A nanobody against a DUF3253 protein

The target is a DUF3253 domain-containing protein from Devosiaceae, possibly a single domain of it: MRKPNQTERNALAMVKRCGGSYCPSQDACAEPFIMDTLNGLVRKKYLSVSAEDGAPPMFKLTAYGEREAVNG

The starting nanobody, numbered sequentially rather than by an antibody scheme: QVQLVESGGGSVQAGGSLRLSCAASGSVSSIDYMGWFRQAPGKEREGVAALRTDDGSTYYANSVKGRFTVSLDNAKNTVYLQMNSLKPEDTALYYCAAIVFGPGGYRKYKVHSYWGQGTQVTVSA

Backbone model:
Amino acid sequence: MRKPNQTERNALAMVKRCGGSYCPSQDACAEPFIMDTLNGLVRKKYLSVSAEDGAPPMFKLTAYGEREAVNG
Amino acid sequence: QVQLVESGGGSVQAGGSLRLSCAASGSVSSIDYMGWFRQAPGKEREGVAALRTDDGSTYYANSVKGRFTVSLDNAKNTVYLQMNSLKPEDTALYYCAAIVFGPGGYRKYKVHSYWGQGTQVTVSA
């Protein structure tokens, strides 16, 4: 499993600054572009994602994501 | 801060091509994505194409896949949008954007977005 690259580390730090959870729909202008990075972090198990029917997705740091987040 | 300057817009007939350019200056090393949005009259602004600066990964809206190509010249900090096989529905004001995951200044927004002034693209039937 590949370690996070710089963009992925920047995104993890951003989620940590948000208190460990982040909802991309709150950044609607950026949302279509940043989803690739967030979904990649879910595949690498640094984030988890949840959504109920009709609700926007919420990304959360895993324990592994917490260890990888820097100055977040 | 990041400043963006767009160029290359204009009018063409359907089937034609245009190339947009966007030069970035300022704190360019902090940029995580560069890309293009567009807004047509009476429609909401939509993401068109973007490039992740660290690995060159690209995003394209479904409506432009196969016709538009985004590219980055790192030496010039310039992102390009090559638009081929243009259709009247591509008519819009096209904005260059830079997206930064760095510390957010806005409570509502967790990323920073920087925008150019926009360049008009008009495609006649």

The binder's CDR3 reaches from the target's helical T7–R17 stretch to a loop carrying D27, C29 and A30. Binder Y33, F37, A50 and Y59 surround the target's helical F33, while binder R52 forms a salt bridge with target D36. All structures and effects on binding here come from computation, not experiment. Each mutant is compared with its parent, the best design so far.

Will Y33R with Y109W let the binder engage the target more strongly? No, far less strongly, the prediction says, and no reliable pose emerges. In CDR1, Y33 lies against target F33 and I34 and hydrogen-bonds to T37, whereas CDR3's Y109 only grazes target Q26. Arginine probably suits that hydrophobic patch poorly, though the tryptophan may contribute.

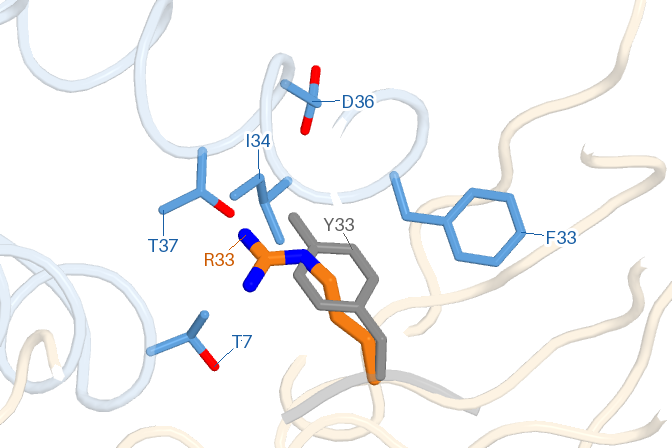
Y33R overlaid on the parent's pose near target F33, I34 and T37, with the old side chain gray, the new orange and target residues blue. Only one of the repeated predictions is pictured each time, with dashes for its possible hydrogen bonds; some don't hold up in repeat predictions, and the text doesn't count them.

For binding, is S113V an upgrade or a downgrade? A predicted upgrade, and it becomes the parent. This CDR3 serine has no lasting target contact, while valine brushes target A30. A little added hydrophobic surface may help, though so light a touch explains little.

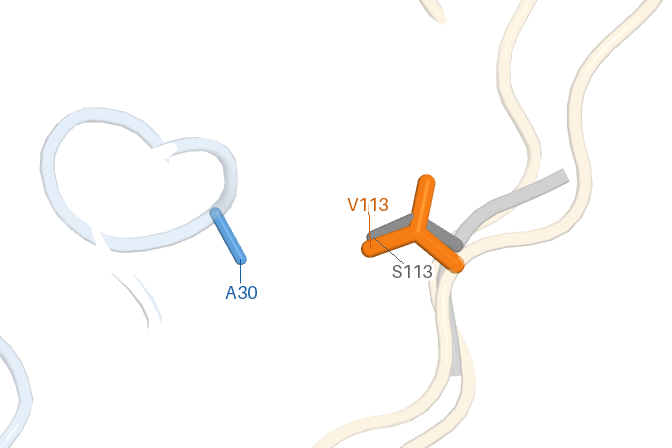
S113V beside target A30.

Y59N with F101H: good idea or bad idea? Bad idea; predicted binding drops sharply, with no dependable pose. CDR2's Y59 rests on target P32 and F33, and CDR3's F101 nestles among target T7, N10, A11, M14, I34 and T37. Both replacements are more polar and probably fit these surfaces less well.

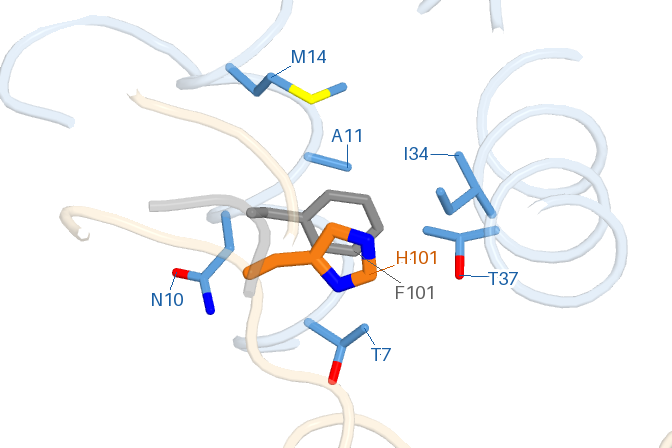
F101H among target T7, N10, A11, M14, I34 and T37.

Will D54A with G102Y strengthen the hold? No, it is modelled as far weaker, and the pose is uncertain. Alanine cannot keep the side-chain hydrogen bonding that links CDR2's D54 to target T7. Tyrosine may also crowd CDR3 where G102 skims target R17.

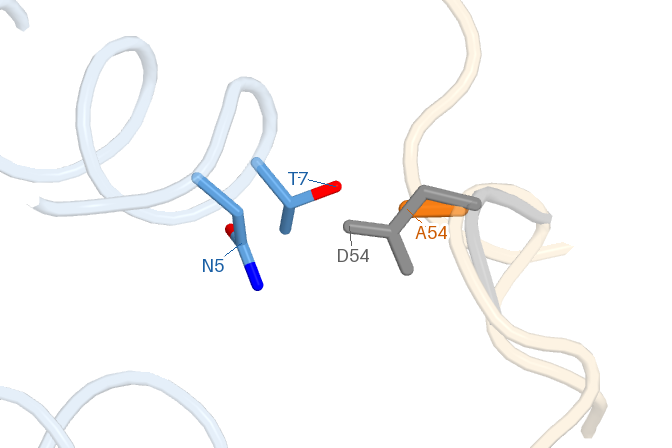
D54A overlaid on the parent's pose near target N5 and T7.

Is P103S with R107P an upgrade or a downgrade? Neither; a sideways move in predicted binding, so the parent stays. In CDR3, residue 103 just grazes target R17 either way, and 107 makes no consistent contact before or after.

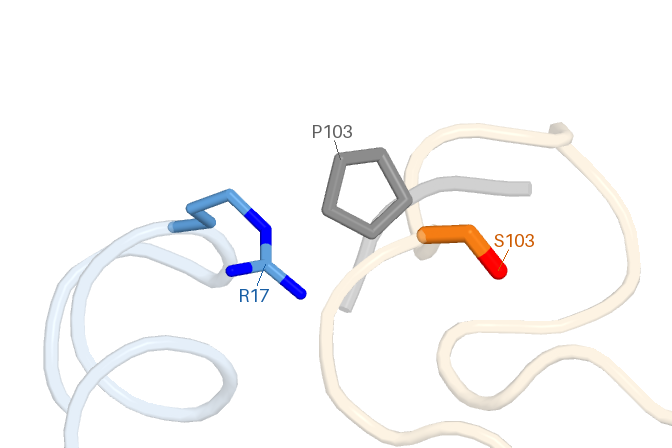
P103S beside target R17.

Is Y106S with K110G a good idea? Yes, predicted affinity rises, and both CDR3 changes carry forward. Residue 106 has no stable target contact in either form. K110 gives up a hydrogen bond to target Q26, and glycine lightly touches M14, R17, C18, Y22, Q26 and D27. Removing the long side chain may let the loop settle closer, but neither change is tested alone.

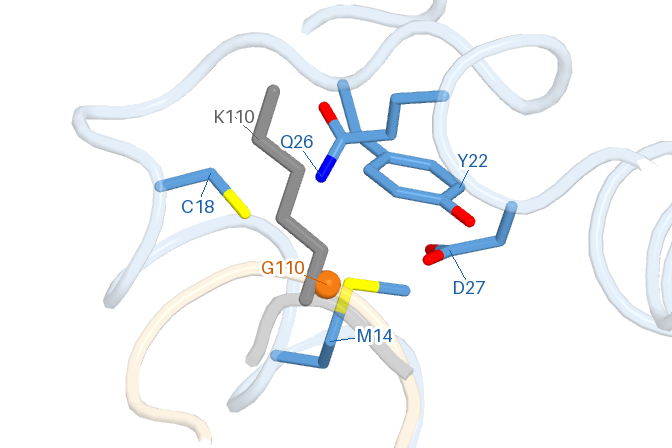
K110G near target M14, C18, Y22, Q26 and D27.

Will V111F with V113S make the binder engage more strongly? No, far less strongly in the model. V111 sits against target D27 and hydrogen-bonds to it through the backbone, while phenylalanine lies on target M14 and I34 instead. The return to S113 loses light contact with target C29 and A30. Binder Y33, R52 and I99 also lose contacts, despite gains at D32 and D54, suggesting that the ring displaces its neighbors.

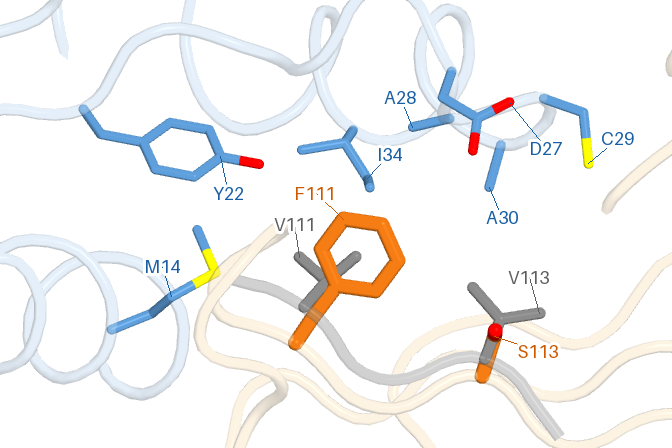
V111F and V113S near target M14, D27, C29, A30 and I34.

Upgrade or downgrade for D32Y with S57Y? A large predicted downgrade, without a trustworthy pose. CDR1's D32 rests on target T7 and hydrogen-bonds to N10, and CDR2's S57 brushes target D36. Either spot may lack room for a ring.

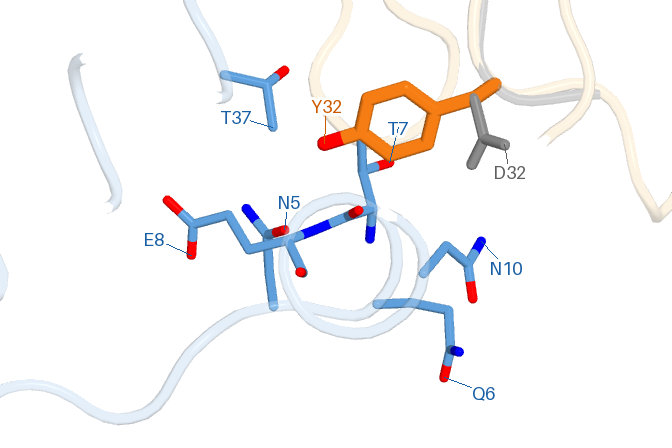
D32Y overlaid on the parent's pose near target T7 and N10.

D54G with Y109F: good idea or bad? Bad; computed binding falls steeply and the pose is unresolved. Glycine removes the side chain that hydrogen-bonds to target N5 and T7. Y109, now against target R17 and C18, loses only its hydroxyl, which makes the aspartate the likelier cause.

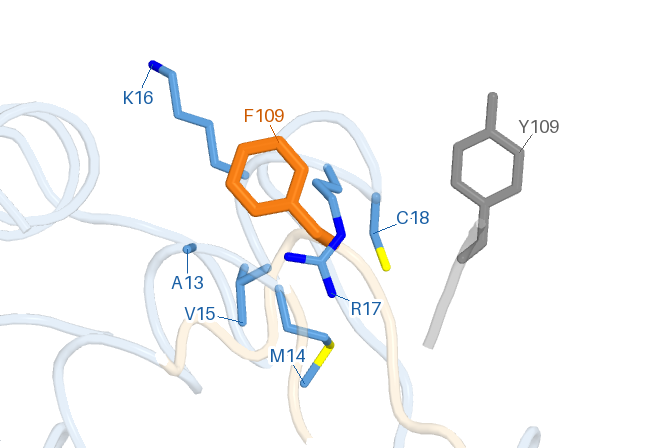
Y109F overlaid on the parent's pose near target R17 and C18.

Will Y59F tighten binding? No, it is predicted to be about as strong, and the parent stays. The ring remains on target F33, trading contact with P32 for D36, so the hydroxyl appears dispensable.

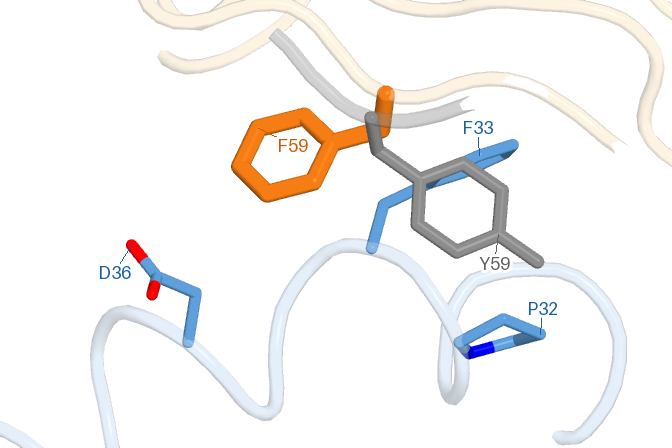
Y59F beside target P32, F33 and D36.

Is R52Q with F101S an upgrade or a downgrade? A steep downgrade by prediction, with no convincing pose. Glutamine cannot form R52's salt bridge with target D36, and serine is too small to fill F101's place between the target's helices. Either loss could be enough.

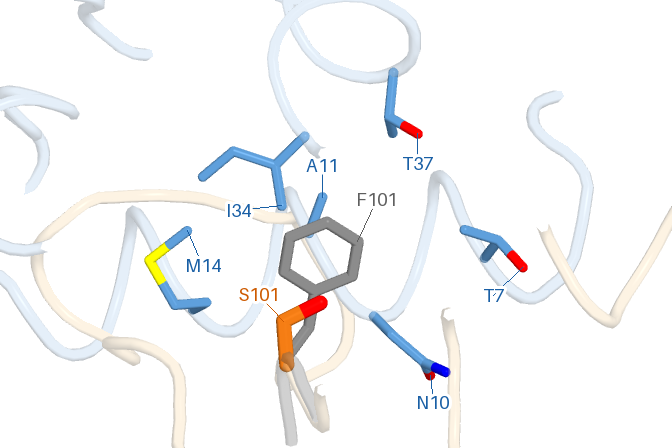
F101S overlaid on the parent's pose among target A11, M14, I34 and T37.

Is D54Y with V111R a good idea for binding? No, expected affinity drops a long way, and no clear pose remains. Tyrosine probably disrupts D54's hydrogen bonds to target N5 and T7. Arginine might seem a natural partner for target D27, but V111 bonds there through its backbone, and a long side chain may not fit.

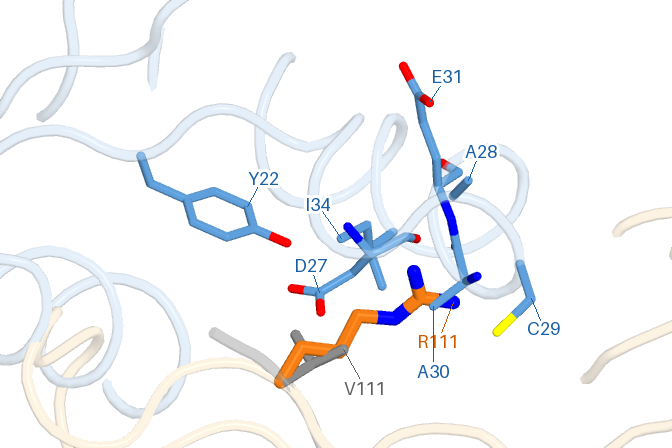
V111R overlaid on the parent's pose near target Y22, D27 and I34.

Will I99Y with G102F let the binder grip harder? No, the predicted grip is far weaker and the pose unreliable. CDR3's I99 fits against target A30 and F33, and G102 skims R17. Both changes add bulk where space may be short.

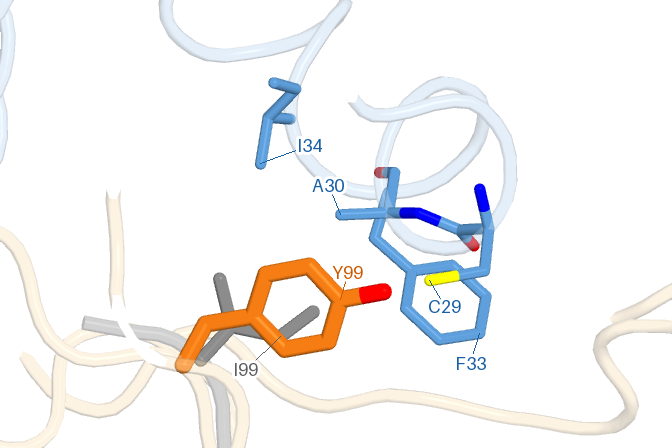
I99Y overlaid on the parent's pose near target A30, F33 and I34.

Is Y33F with F101L an upgrade or a downgrade? Neither; modelled binding stays level, and the parent is kept. The binder's new phenylalanine loses the tyrosine's hydrogen bonds but still covers target F33 and I34, and adds T7. Leucine keeps target N10, A11 and the backbone bond to R17, but reaches less widely. New hydrogen bonds from binder D32 and R52 to target T7 and N5 may compensate.

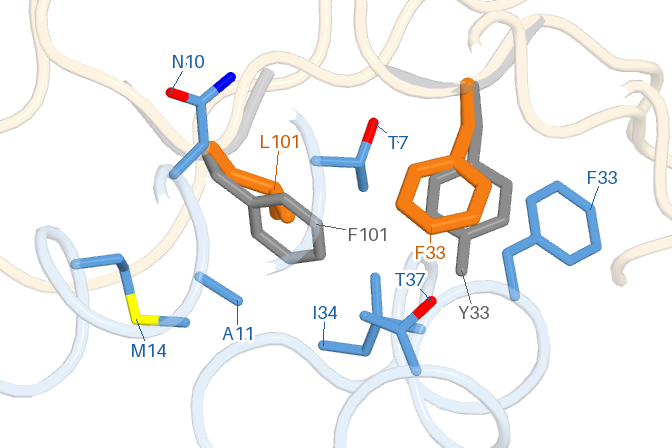
F101L and Y33F among target T7, N10, A11, F33 and I34.

G102N with P103E: good idea or bad idea? Good idea; predicted affinity rises, and this is the new parent. Asparagine settles on target N10 and A13, while glutamate, like proline, only grazes R17, with no evident salt bridge. Binder I99 gains target I34, and Y109 trades R17 for Y22 and a hydrogen bond to C23's backbone, although binder R107 loses a salt bridge with target D27. The benefit may come from reseating the whole loop.

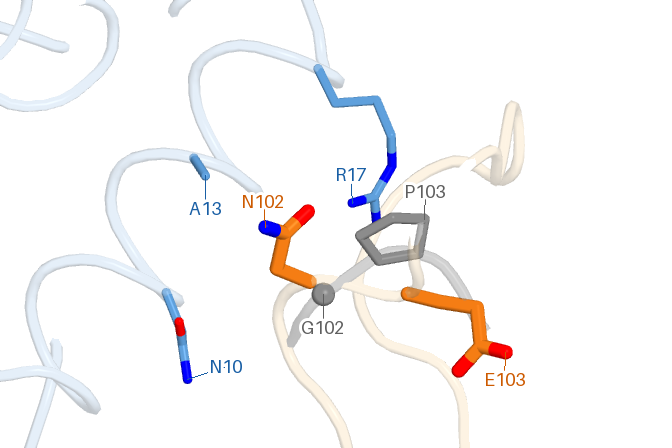
G102N and P103E near target N10, A13 and R17.

Will Y33N with Y109R let the binder engage more strongly? No, less strongly, as computed. Asparagine hardly reaches target F33 and loses I34 and T37. Arginine stays on target C18 and makes backbone-mediated hydrogen bonds with C18 and Q26, but gives up Y22 and C23. Binder R52 and D54 lose contact with target T7, while D32 gains a bond to it. Lost aromatic packing is a plausible cause.

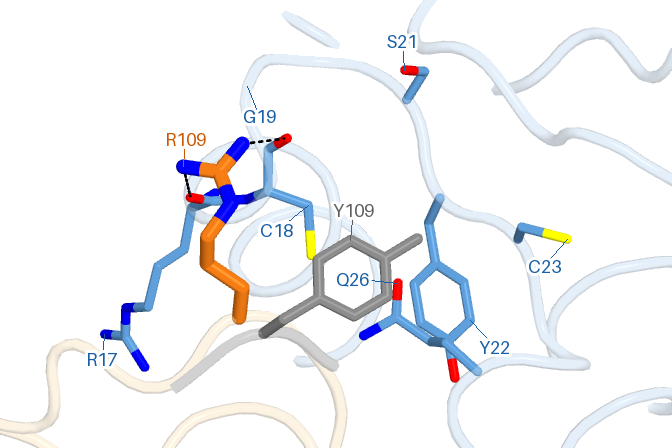
Y109R near target C18, Y22, C23 and Q26.

The best design carries G102N, P103E, Y106S, K110G and S113V, all in CDR3, and has a confidently modelled interface and far better predicted binding than the start: QVQLVESGGGSVQAGGSLRLSCAASGSVSSIDYMGWFRQAPGKEREGVAALRTDDGSTYYANSVKGRFTVSLDNAKNTVYLQMNSLKPEDTALYYCAAIVFNEGGSRKYGVHVYWGQGTQVTVSA

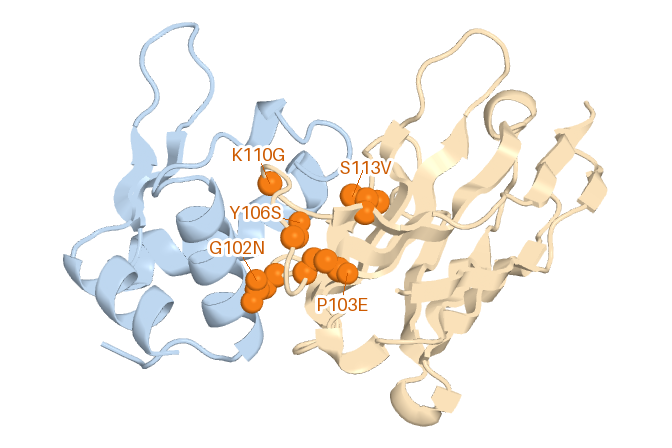
The final complex, with the target pale blue, the binder pale orange and side chains that differ from the start as orange spheres.

So what does this target want? The predictions favor hydrophobic cover around its F33 and I34, with aromatic rings at binder 33 and 59, isoleucine at 99, and a sizeable nonpolar residue at 101 between the helices. Phenylalanine serves at 59, and phenylalanine at 33 is tolerated together with leucine at 101. They also favor keeping binder D32, R52 and D54 as polar partners for target N10, D36, N5 and T7.

Along CDR3, the preferred set is asparagine at 102, tyrosine at 109 against target C18 and Y22, glycine at 110 with its backbone bonded to target R17, and valines at 111 and 113 by the target's loop. The changes to avoid are polar replacements at 33 or 101, loss of D54, and bulky residues at 32, 99, 102 or 111. Those warnings all come from paired changes, so each position's share remains an inference.